# Designing a minibinder against a DUF1579 family protein

The target was a DUF1579 family protein from a Planctomycetota bacterium.

Target sequence: MAENTPGPPPPSEHHQRLHDKVGVWDVDCRYFMDPGGDPIAAAGTDEVEALGAFWTTARFRCQVMGNTISGLATTGYDPVRGKYIGTWQDSATPYFYYFEGDMDEDGALVMVGENVDPMSGQLATYRSVERCDGDTRSLELFIEVAPGREVQILEYRYKRAAR

Starting binder sequence: MSEESKKEFLEVMDELREEAQKHGSEKARKKLQDLYDYVKENIDDINNFYEQLKFVRKAHKIIRENR

Predicted starting complex, target first:
């Protein structure tokens, strides 16, 4: 056998775990405007595909107040940094969103990023919490409004679509 | 902005105005009516989703702060 084989390492269990969410999902979307107020509810879809062995890509769509909002997400794992990594772009903003994080003790993927808040135009700290359990997923997104204080800005609840 | 988006945005704002009419203080009712009237008059100048969300957030805040 060759003493050394140059190139990136093979896929790990972290990469393989990302593929648990591959498939097509119906999404119940809730957008929170103000603490204690009723959220804006919408319906959407999320189409998640494997990109080789190391990544997923997702195409998200929803209708919110008659607007079609489309989004593209990527998710991976960086074995050099030991972090899950992800990106997001959507049709309603010109901003690039980056997240990185880890699984927590309960198996949720917790990601953090410094990204522009489209409501203010200012950088803010985002925190996402994602779960995946067979035929359901959930995503909660939080934004820091003061040191140590967050508000939830959205929640998605996913159900795997009929084949 | 499509006409469908303008219509649905106005419907969301109108629902919040009605909430203030049913359950709000005199101050909340007037502020929401003024906000709704402004949005309706300027609907063609509210050109994207996040501008719409700013108005929806403002309506919620008026209701909470003037209950």
């Amino acid at each position: 056998m060759a003493e050394n084989t140059p190139g990136p390492p093979p896929p790990s269990e972290h990469h393989q775990r990302l593929h648990d969410k591959v498939g097509v999902w119906d999404v119940d979307c809730r957008y929170f405007m103000d603490p204690g107020g009723d959220p804006i509810a919408a319906a959407g879809t999320d189409e998640v595909e494997a990109l080789g062995a190391f990544w997923t890509t997702a195409r998200f769509r929803c209708q919110v107040m008659g607007n079609t909002i489309s989004g593209l997400a990527t998710t991976g794992y960086d074995p050099v940094r030991g972090k899950y990594i992800g990106t997001w772009q959507d049709s309603a903003t010109p901003y690039f969103y980056y997240f990185e994080g880890d699984m927590d003790e309960d198996g949720a993927l917790v990601m953090v990023g410094e990204n522009v808040d489209p409501m203010s135009g200012q950088l803010a700290t985002y925190r996402s919490v994602e779960r995946c359990d067979g035929d359901t997923r959930s995503l909660e997104l939080f934004i820091e409004v003061a040191p140590g204080r967050e508000v939830q800005i959205l929640e998605y609840r996913y159900k795997r679509a009929a084949r | 902005m499509s006409e469908e988006s303008k219509k649905e945005f106005l419907e969301v704002m109108d629902e919040l105005r009605e909430e203030a009419q049913k359950h709000g203080s005199e101050k909340a009712r007037k502020k929401l009516q003024d906000l709704y009237d402004y949005v309706k008059e300027n609907i063609d100048d509210i050109n994207n989703f996040y501008e719409q969300l700013k108005f929806v957030r403002k309506a919620h805040k008026i209701i909470r702060e003037n209950r």

Every structure and every effect on binding described here came from computation rather than experiment.

## Helices 1 and 3 against the target's methionines

Trial 1 made two substitutions in the binder, Ser2Asn and Gln52Pro. Ser2, in a loop, had only grazed target Gly66, while Gln52 in helix 3 had formed a hydrogen bond with target Asn67. Predicted binding was far weaker than for the starting design, which remained the baseline, the best design so far. The variant could not be placed reliably on the target. Proline lacks both glutamine's side-chain amide and the backbone NH that a helix needs, so it was the likelier cause.

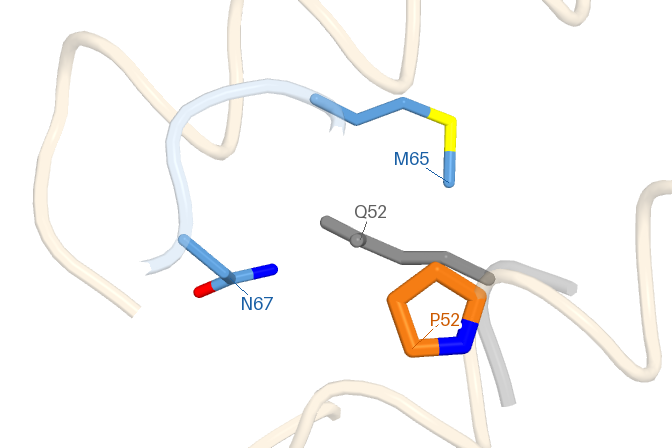
Gln52Pro near target Met65 and Asn67, with the old side chain in gray, the new one in orange and target residues in blue. The close-ups each come from a single predicted structure, whose polar contacts are dashed; the text follows the consensus of the predictions, so the two can differ.

Trial 2 combined Glu8His in helix 1 with Arg57Tyr in helix 3. Glu8 had rested against target Met65 and hydrogen-bonded to the backbone of Gly66. Arg57 had touched target Met33 and Met119 and bonded to the Met33 backbone. The pair was predicted to weaken binding greatly and was discarded. No dependable bound arrangement emerged. Replacing two flexible side chains with rings may have broken both backbone bonds, though their effects could not be separated.

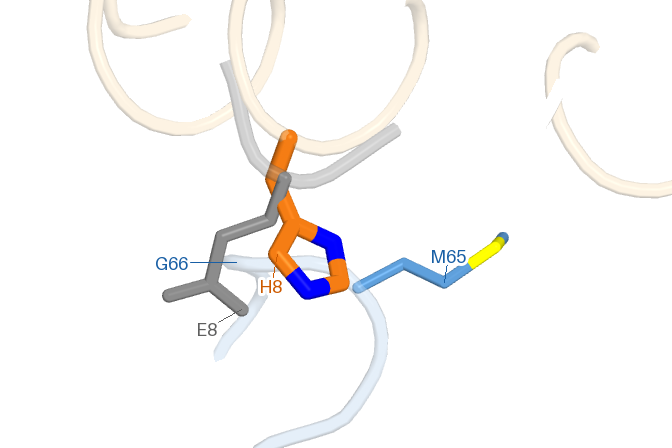
Glu8His beside target Met65 and Gly66.

In trial 3, helix 3 received Tyr50Arg and Val56Ile. Tyr50 had covered the target loop residues Ala92, Thr93, Pro118 and Met119, and Val56 had met target Met33 and Met65. These substitutions were expected to reduce affinity sharply and were not kept. Arg50 merely brushed target Ala92, Ile56 exchanged target Met33 for Ile40, and binder Arg57 lost its backbone hydrogen bond. A charged chain was probably a poor replacement for a ring on this largely nonpolar patch, although the bulkier isoleucine may also have contributed.

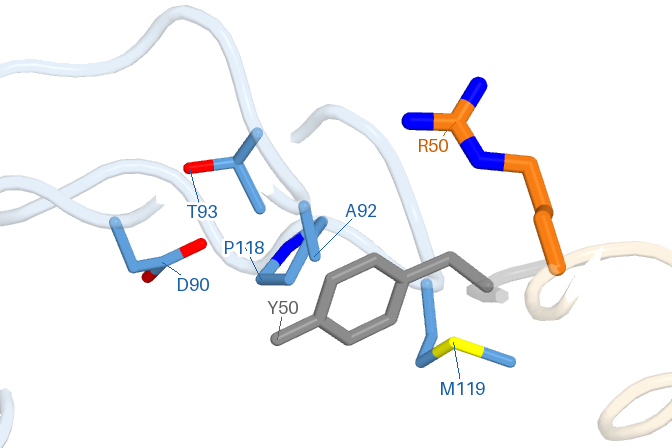
Tyr50Arg with target Asp90, Ala92, Thr93, Pro118 and Met119.

Trial 4 paired Phe9Met with Leu53Pro. Phe9 in helix 1 had made marginal contact with target Met65, while Leu53 in helix 3 had lain against target Met33 and Met119. Predicted binding was much weaker, and the baseline stood. The modelled complex was too uncertain to read contacts from. As in trial 1, a proline within helix 3 plausibly distorted the binder's main contact surface.

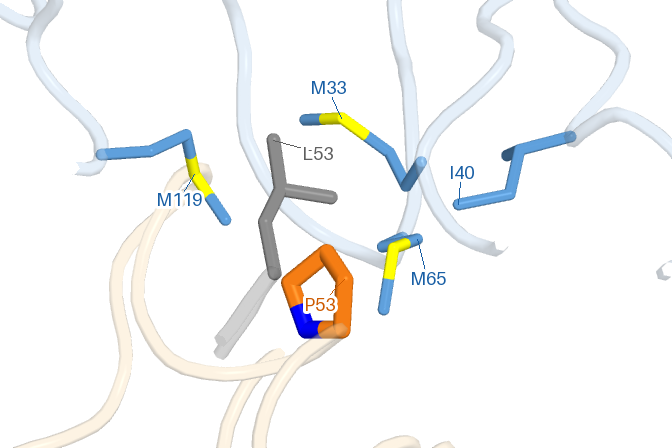
Leu53Pro among target Met33, Ile40, Met65 and Met119.

## The target strands around Met65 and their neighbours

Trial 5 introduced Ser5Ala and Phe49Leu. Ser5 in helix 1 had touched target Gly66 and hydrogen-bonded to Asn67 and the Met65 backbone. Phe49 in helix 3 had spread across target Val64, Met65, Asn67 and Ile69. Together the substitutions were predicted to strengthen binding, and both entered the baseline.

Ala5 retained only the contact with target Gly66, and Leu49 kept all its partners except Met65. Binder Phe9 and Leu53 now settled against that methionine. The smaller side chains may have let the helices seat better, outweighing the lost hydrogen bonds, but neither substitution could be credited alone.

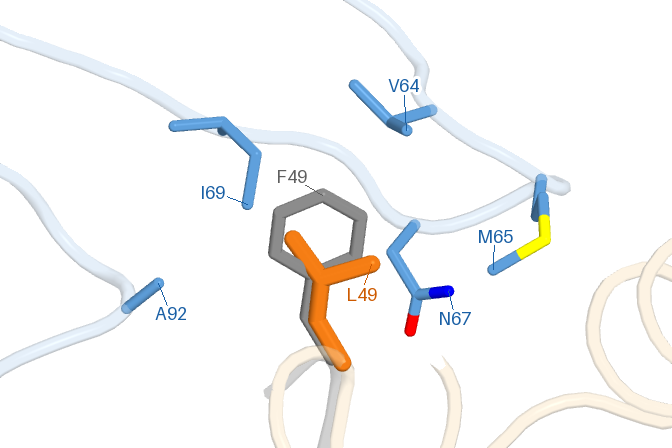
Phe49Leu with target Val64, Met65, Asn67, Ile69 and Ala92.

Trial 6 tested Glu4Arg with Leu53Lys. Glu4 in helix 1 had no persistent partner on the target, whereas Leu53 now touched target Met33, Met65 and Met119. The combination was predicted to diminish binding and was dropped. Arg4 stayed clear of the target, and both Lys53 and binder Phe9 lost contact with target Met65. The likely problem was a charge among methionines, which offer little to replace the water it sheds on burial.

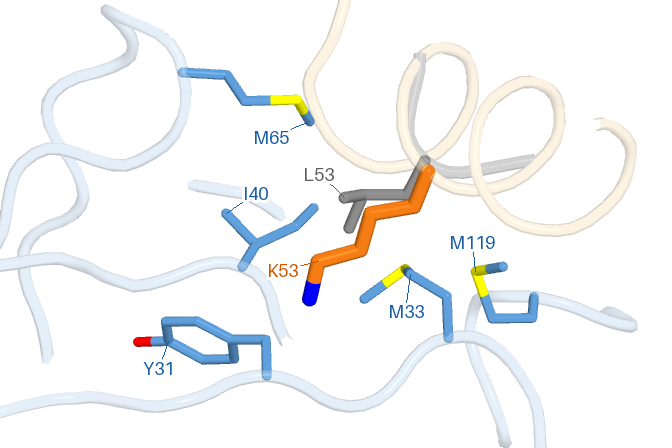
Leu53Lys among target Tyr31, Met33, Ile40, Met65 and Met119.

Trial 7 made the single substitution Val12Glu, at a helix 1 position that had leaned on target Met65. It was predicted to be neutral, so the baseline kept valine. Glu12 preserved the contact. This site was perhaps exposed enough for the glutamate's methylene groups to meet the methionine while its charge stayed in water.

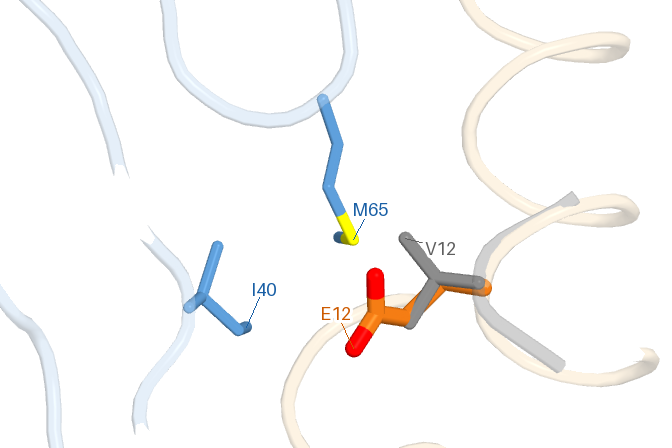
Val12Glu near target Ile40 and Met65.

In trial 8, Arg57Glu replaced the arginine that had spanned target Met33 and Met119 and bonded to the Met33 backbone. The substitution was expected to reduce affinity and was rejected. Glu57 reached only target Met119, although binder Arg64 gained packing against target Asp34. A charged glutamate cannot donate a hydrogen bond to a backbone carbonyl, and it is shorter than arginine, which probably explained the lost hold on Met33.

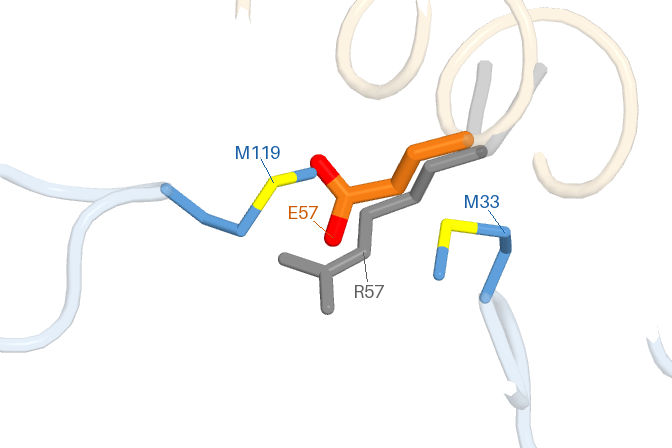
Arg57Glu beside target Met33 and Met119.

Trial 9 combined Met1Leu and Leu49Gln. The binder's terminal Met1 had made no lasting contact, while Leu49 had sat on the target strand residues Val64, Asn67 and Ile69. The pair was predicted to be strongly deleterious, and neither was retained. Leu1 skimmed target Asn67, and Gln49 held only target Ile69. Binder Phe9 and His60 also lost target Met65 and Gly37, respectively. A polar amide probably suited the valine and isoleucine surface much less well than leucine had.

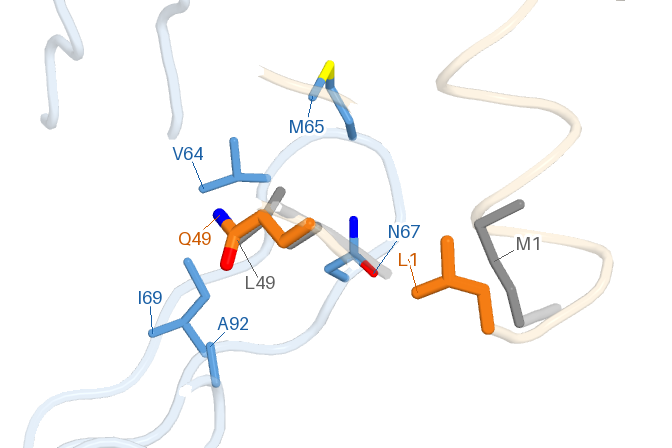
Leu49Gln and Met1Leu with target Val64, Met65, Asn67, Ile69 and Ala92.

## Helix 3 along the target's Met33 loop

Trial 10 changed one residue, Val56Asp, where valine had contacted target Met33 and Met65. Predicted binding was far weaker, so valine stayed. Asp56 kept only target Met65. The disturbance also spread along the helix, as binder Arg57 and His60 lost packing against target Met33, and binder Leu49 lost target Asn67. Burying a carboxylate between methionines was probably costly, and aspartate's low helix propensity may have added to the penalty.

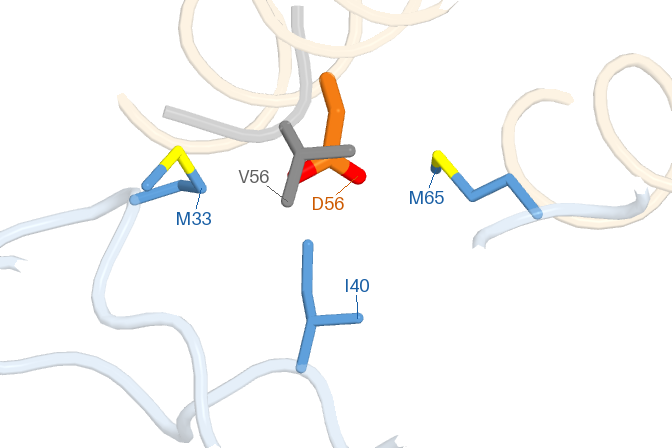
Val56Asp among target Met33, Ile40 and Met65.

Trial 11 made His60Gln, one helical turn further along, where histidine had rested against target Met33, Asp34 and Gly37. The substitution was expected to enhance affinity and joined the baseline. Gln60 gave up target Met33 but still touched Asp34 and Gly37, and it formed hydrogen bonds to the backbone of target Asp34 and Asp38. Loops often leave backbone groups unpaired, and glutamine's flexible amide apparently had the reach to satisfy these.

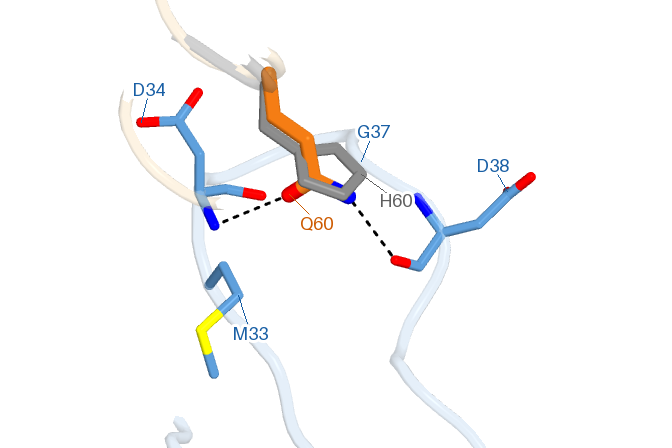
His60Gln beside target Met33, Asp34, Gly37 and Asp38.

Trial 12 paired Leu53Lys with Lys61Asp. Leu53 had contacted target Met33, Met65 and Met119, and Lys61 had only just reached target Asp34. The pair was predicted to diminish binding severely and was set aside. Lys53 again lost target Met65, and Asp61 brought a negative charge close to target Asp34, which binder Arg57 now touched. Repulsion may have compounded the cost of burying lysine, although the baseline and partner substitution both differed from trial 6.

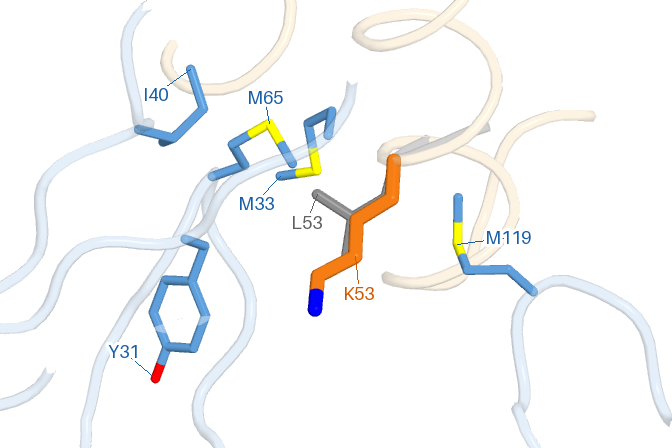
Leu53Lys with target Tyr31, Met33, Ile40, Met65 and Met119.

In trial 13, Leu53Phe accompanied Ala59Gly. Leu53 had occupied the same methionine cluster, while Ala59 in helix 3 had no regular target contact. Predicted binding was essentially unchanged, and the baseline was kept. Phe53 retained the methionines and added target Tyr31, Ile40 and Val64, while Gly59 stayed out of the interface. The contacts alone did not explain this result. Glycine tends to destabilize helices, so it may have offset a gain from the ring.

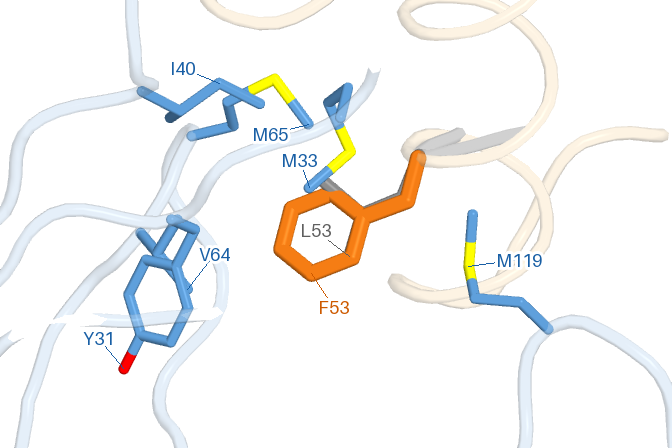
Leu53Phe among target Tyr31, Met33, Ile40, Val64, Met65 and Met119.

Trial 14 tested Lys61Arg alone, replacing the lysine that had lightly touched target Asp34. It was expected to leave affinity about the same and was not adopted. Arg61 formed a salt bridge with that aspartate. Exposed ion pairs compete with water, and binder Arg64 was already available to pair with target Asp34, so another positive partner probably added little.

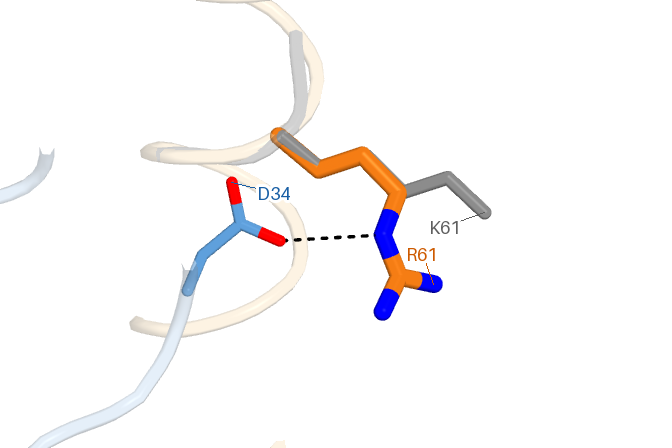
Lys61Arg beside target Asp34.

## The nonpolar face and its flanking loops

Trial 15 brought together Val12Ile and Tyr50Trp. Val12 had touched target Met65, and Tyr50 had lain over target Ala92, Thr93, Pro118 and Met119. The pair was predicted to be neutral, leaving the baseline as it was. Both new residues preserved those contacts, and Trp50 added a hydrogen bond to the backbone of target Ala92. The patch seemed to accept either aromatic ring, though opposing effects of the two substitutions could not be excluded.

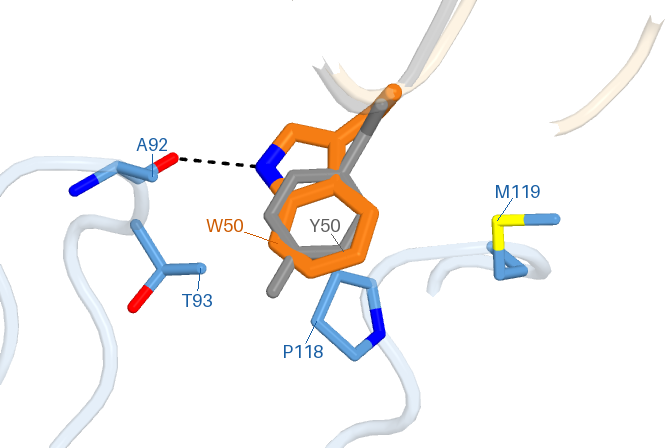
Tyr50Trp with target Ala92, Thr93, Pro118 and Met119.

Trial 16 combined Ala5Ser and Gln60Asn. Ala5 had touched target Gly66, and Gln60 had bonded to the backbone of target Asp34 and Asp38. Predicted binding was weaker, and both substitutions were dropped. Ser5 recovered its original hydrogen bonds, but Asn60 made only glancing contact with the target loop. Elsewhere, binder Glu19 approached the like-charged target Asp38, and binder Gln52 met target Met65. Asparagine, one methylene shorter than glutamine, probably could not reach the backbone, although the serine may have shared responsibility.

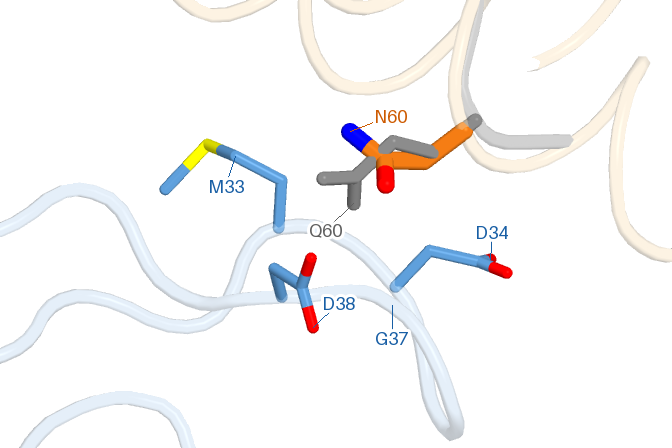
Gln60Asn near target Met33, Asp34, Gly37 and Asp38.

Trial 17 placed Leu49His and Lys54Leu in helix 3. Leu49 had contacted target Val64, Asn67 and Ile69, and Lys54 had lain alongside target Met119. The combination was predicted to weaken binding and was not carried forward. His49 lost target Asn67, whereas Leu54 maintained the methionine contact. Together with trial 9, this suggested that the target strands preferred a nonpolar partner at binder position 49, though neither trial isolated that position.

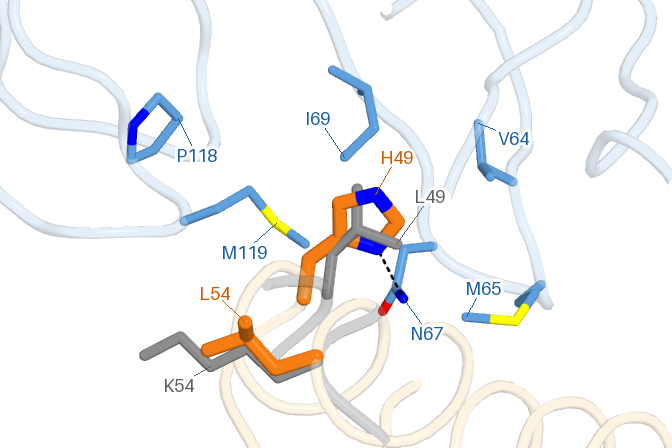
Leu49His and Lys54Leu with target Val64, Met65, Asn67, Ile69, Pro118 and Met119.

Trial 18 paired Ile46Val with Leu53Phe. Ile46, in a binder loop, had no consistent target contact, and Leu53 had touched target Met33, Met65 and Met119. The pair was predicted to boost binding and became part of the baseline. Val46 remained off the interface, while Phe53 again extended to target Tyr31, Ile40 and Val64. Target Met65 gained contact with binder Gln52 and lost it with binder Phe9.

The larger ring plausibly filled the nonpolar hollow more completely. However, it had made the same contacts in trial 13 without a predicted gain. Either the glycine had masked a benefit there or Val46 helped indirectly here, and the contacts could not settle which.

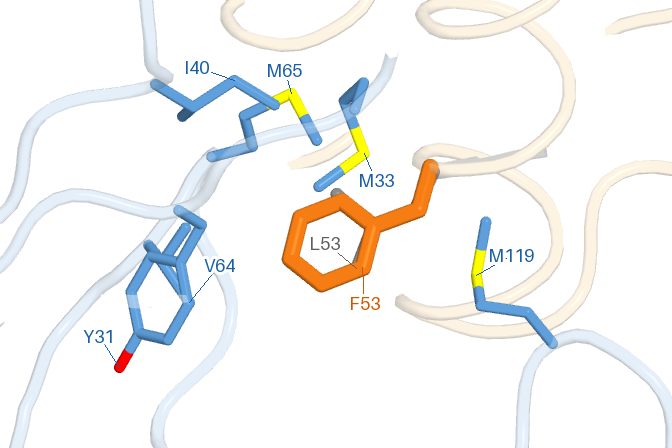
Leu53Phe with target Tyr31, Met33, Ile40, Val64, Met65 and Met119.

Trial 19 made Tyr50Lys alone, at the ring that had covered target Ala92, Thr93, Pro118 and Met119. The substitution was predicted to be deleterious, and tyrosine was retained. Lys50 made only faint contact with target Pro118 and Met119. A new hydrogen bond from binder Gln52 to the backbone of target Met65 did not compensate. Alongside the arginine and tryptophan variants, this suggested that these loops favored a broad aromatic surface over a flexible, charged chain.

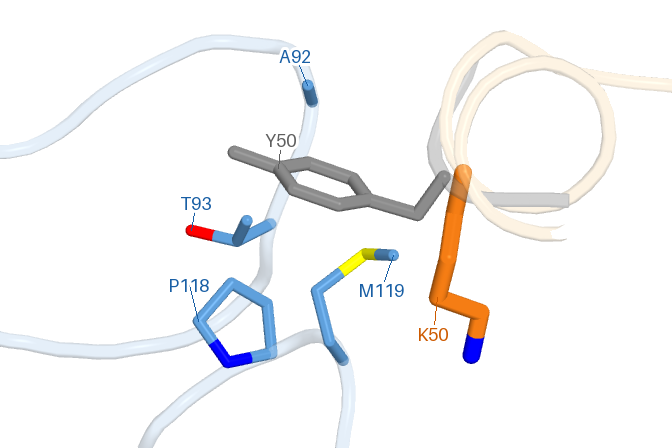
Tyr50Lys near target Ala92, Thr93, Pro118 and Met119.

## The whole interface

The best design came from trial 18 and carried Ser5Ala, Ile46Val, Phe49Leu, Leu53Phe and His60Gln. Its predicted binding was far stronger than that of the starting design, and its interface was modelled with confidence.

Final binder sequence: MSEEAKKEFLEVMDELREEAQKHGSEKARKKLQDLYDYVKENIDDVNNLYEQFKFVRKAQKIIRENR

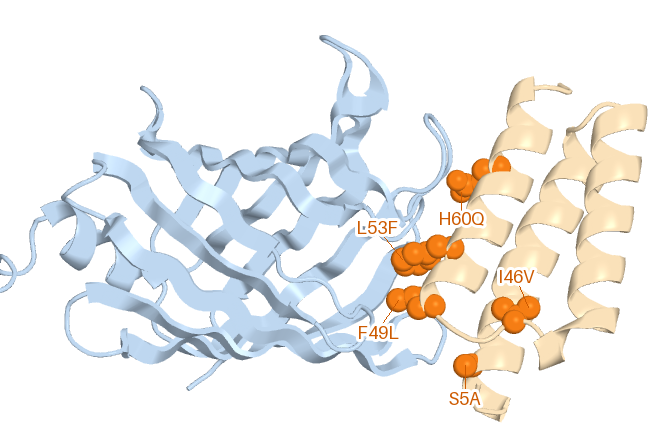
The final complex, with the target in pale blue, the binder in pale orange and side chains that differ from the start as orange spheres.

The predictions favored a binder that laid the nonpolar face of helix 3 across target Met33, Met65 and Met119. Binder position 53 suited a hydrophobic side chain, with phenylalanine reaching furthest, and position 56 suited valine. On the flanks, the favored binder residues were leucine at 49, against target Val64 and Ile69, and tyrosine or tryptophan at 50, against the target's Ala92 and Pro118 loops.

Around this core, the predictions favored polar side chains long enough to reach the target's loop backbone, namely the binder's Arg57 and Gln60. The best design also kept Glu8, Gln52 and Arg64, paired with target Gly66, Asn67 and Asp34, respectively, although their individual contributions were not isolated. The edges appeared more permissive, accommodating alanine at binder position 5, glutamate or isoleucine at 12, and either lysine or arginine at 61.

The predictions argued against proline within helix 3, charged residues at binder positions 50, 53 and 56, and polar residues at 49. They also disfavored a shorter amide at 60 and acidic residues at 57 or 61, beside the target loop that carries Asp34. Of these cautions, those for positions 50, 56 and 57 were the firmest, because each was supported by a substitution made alone.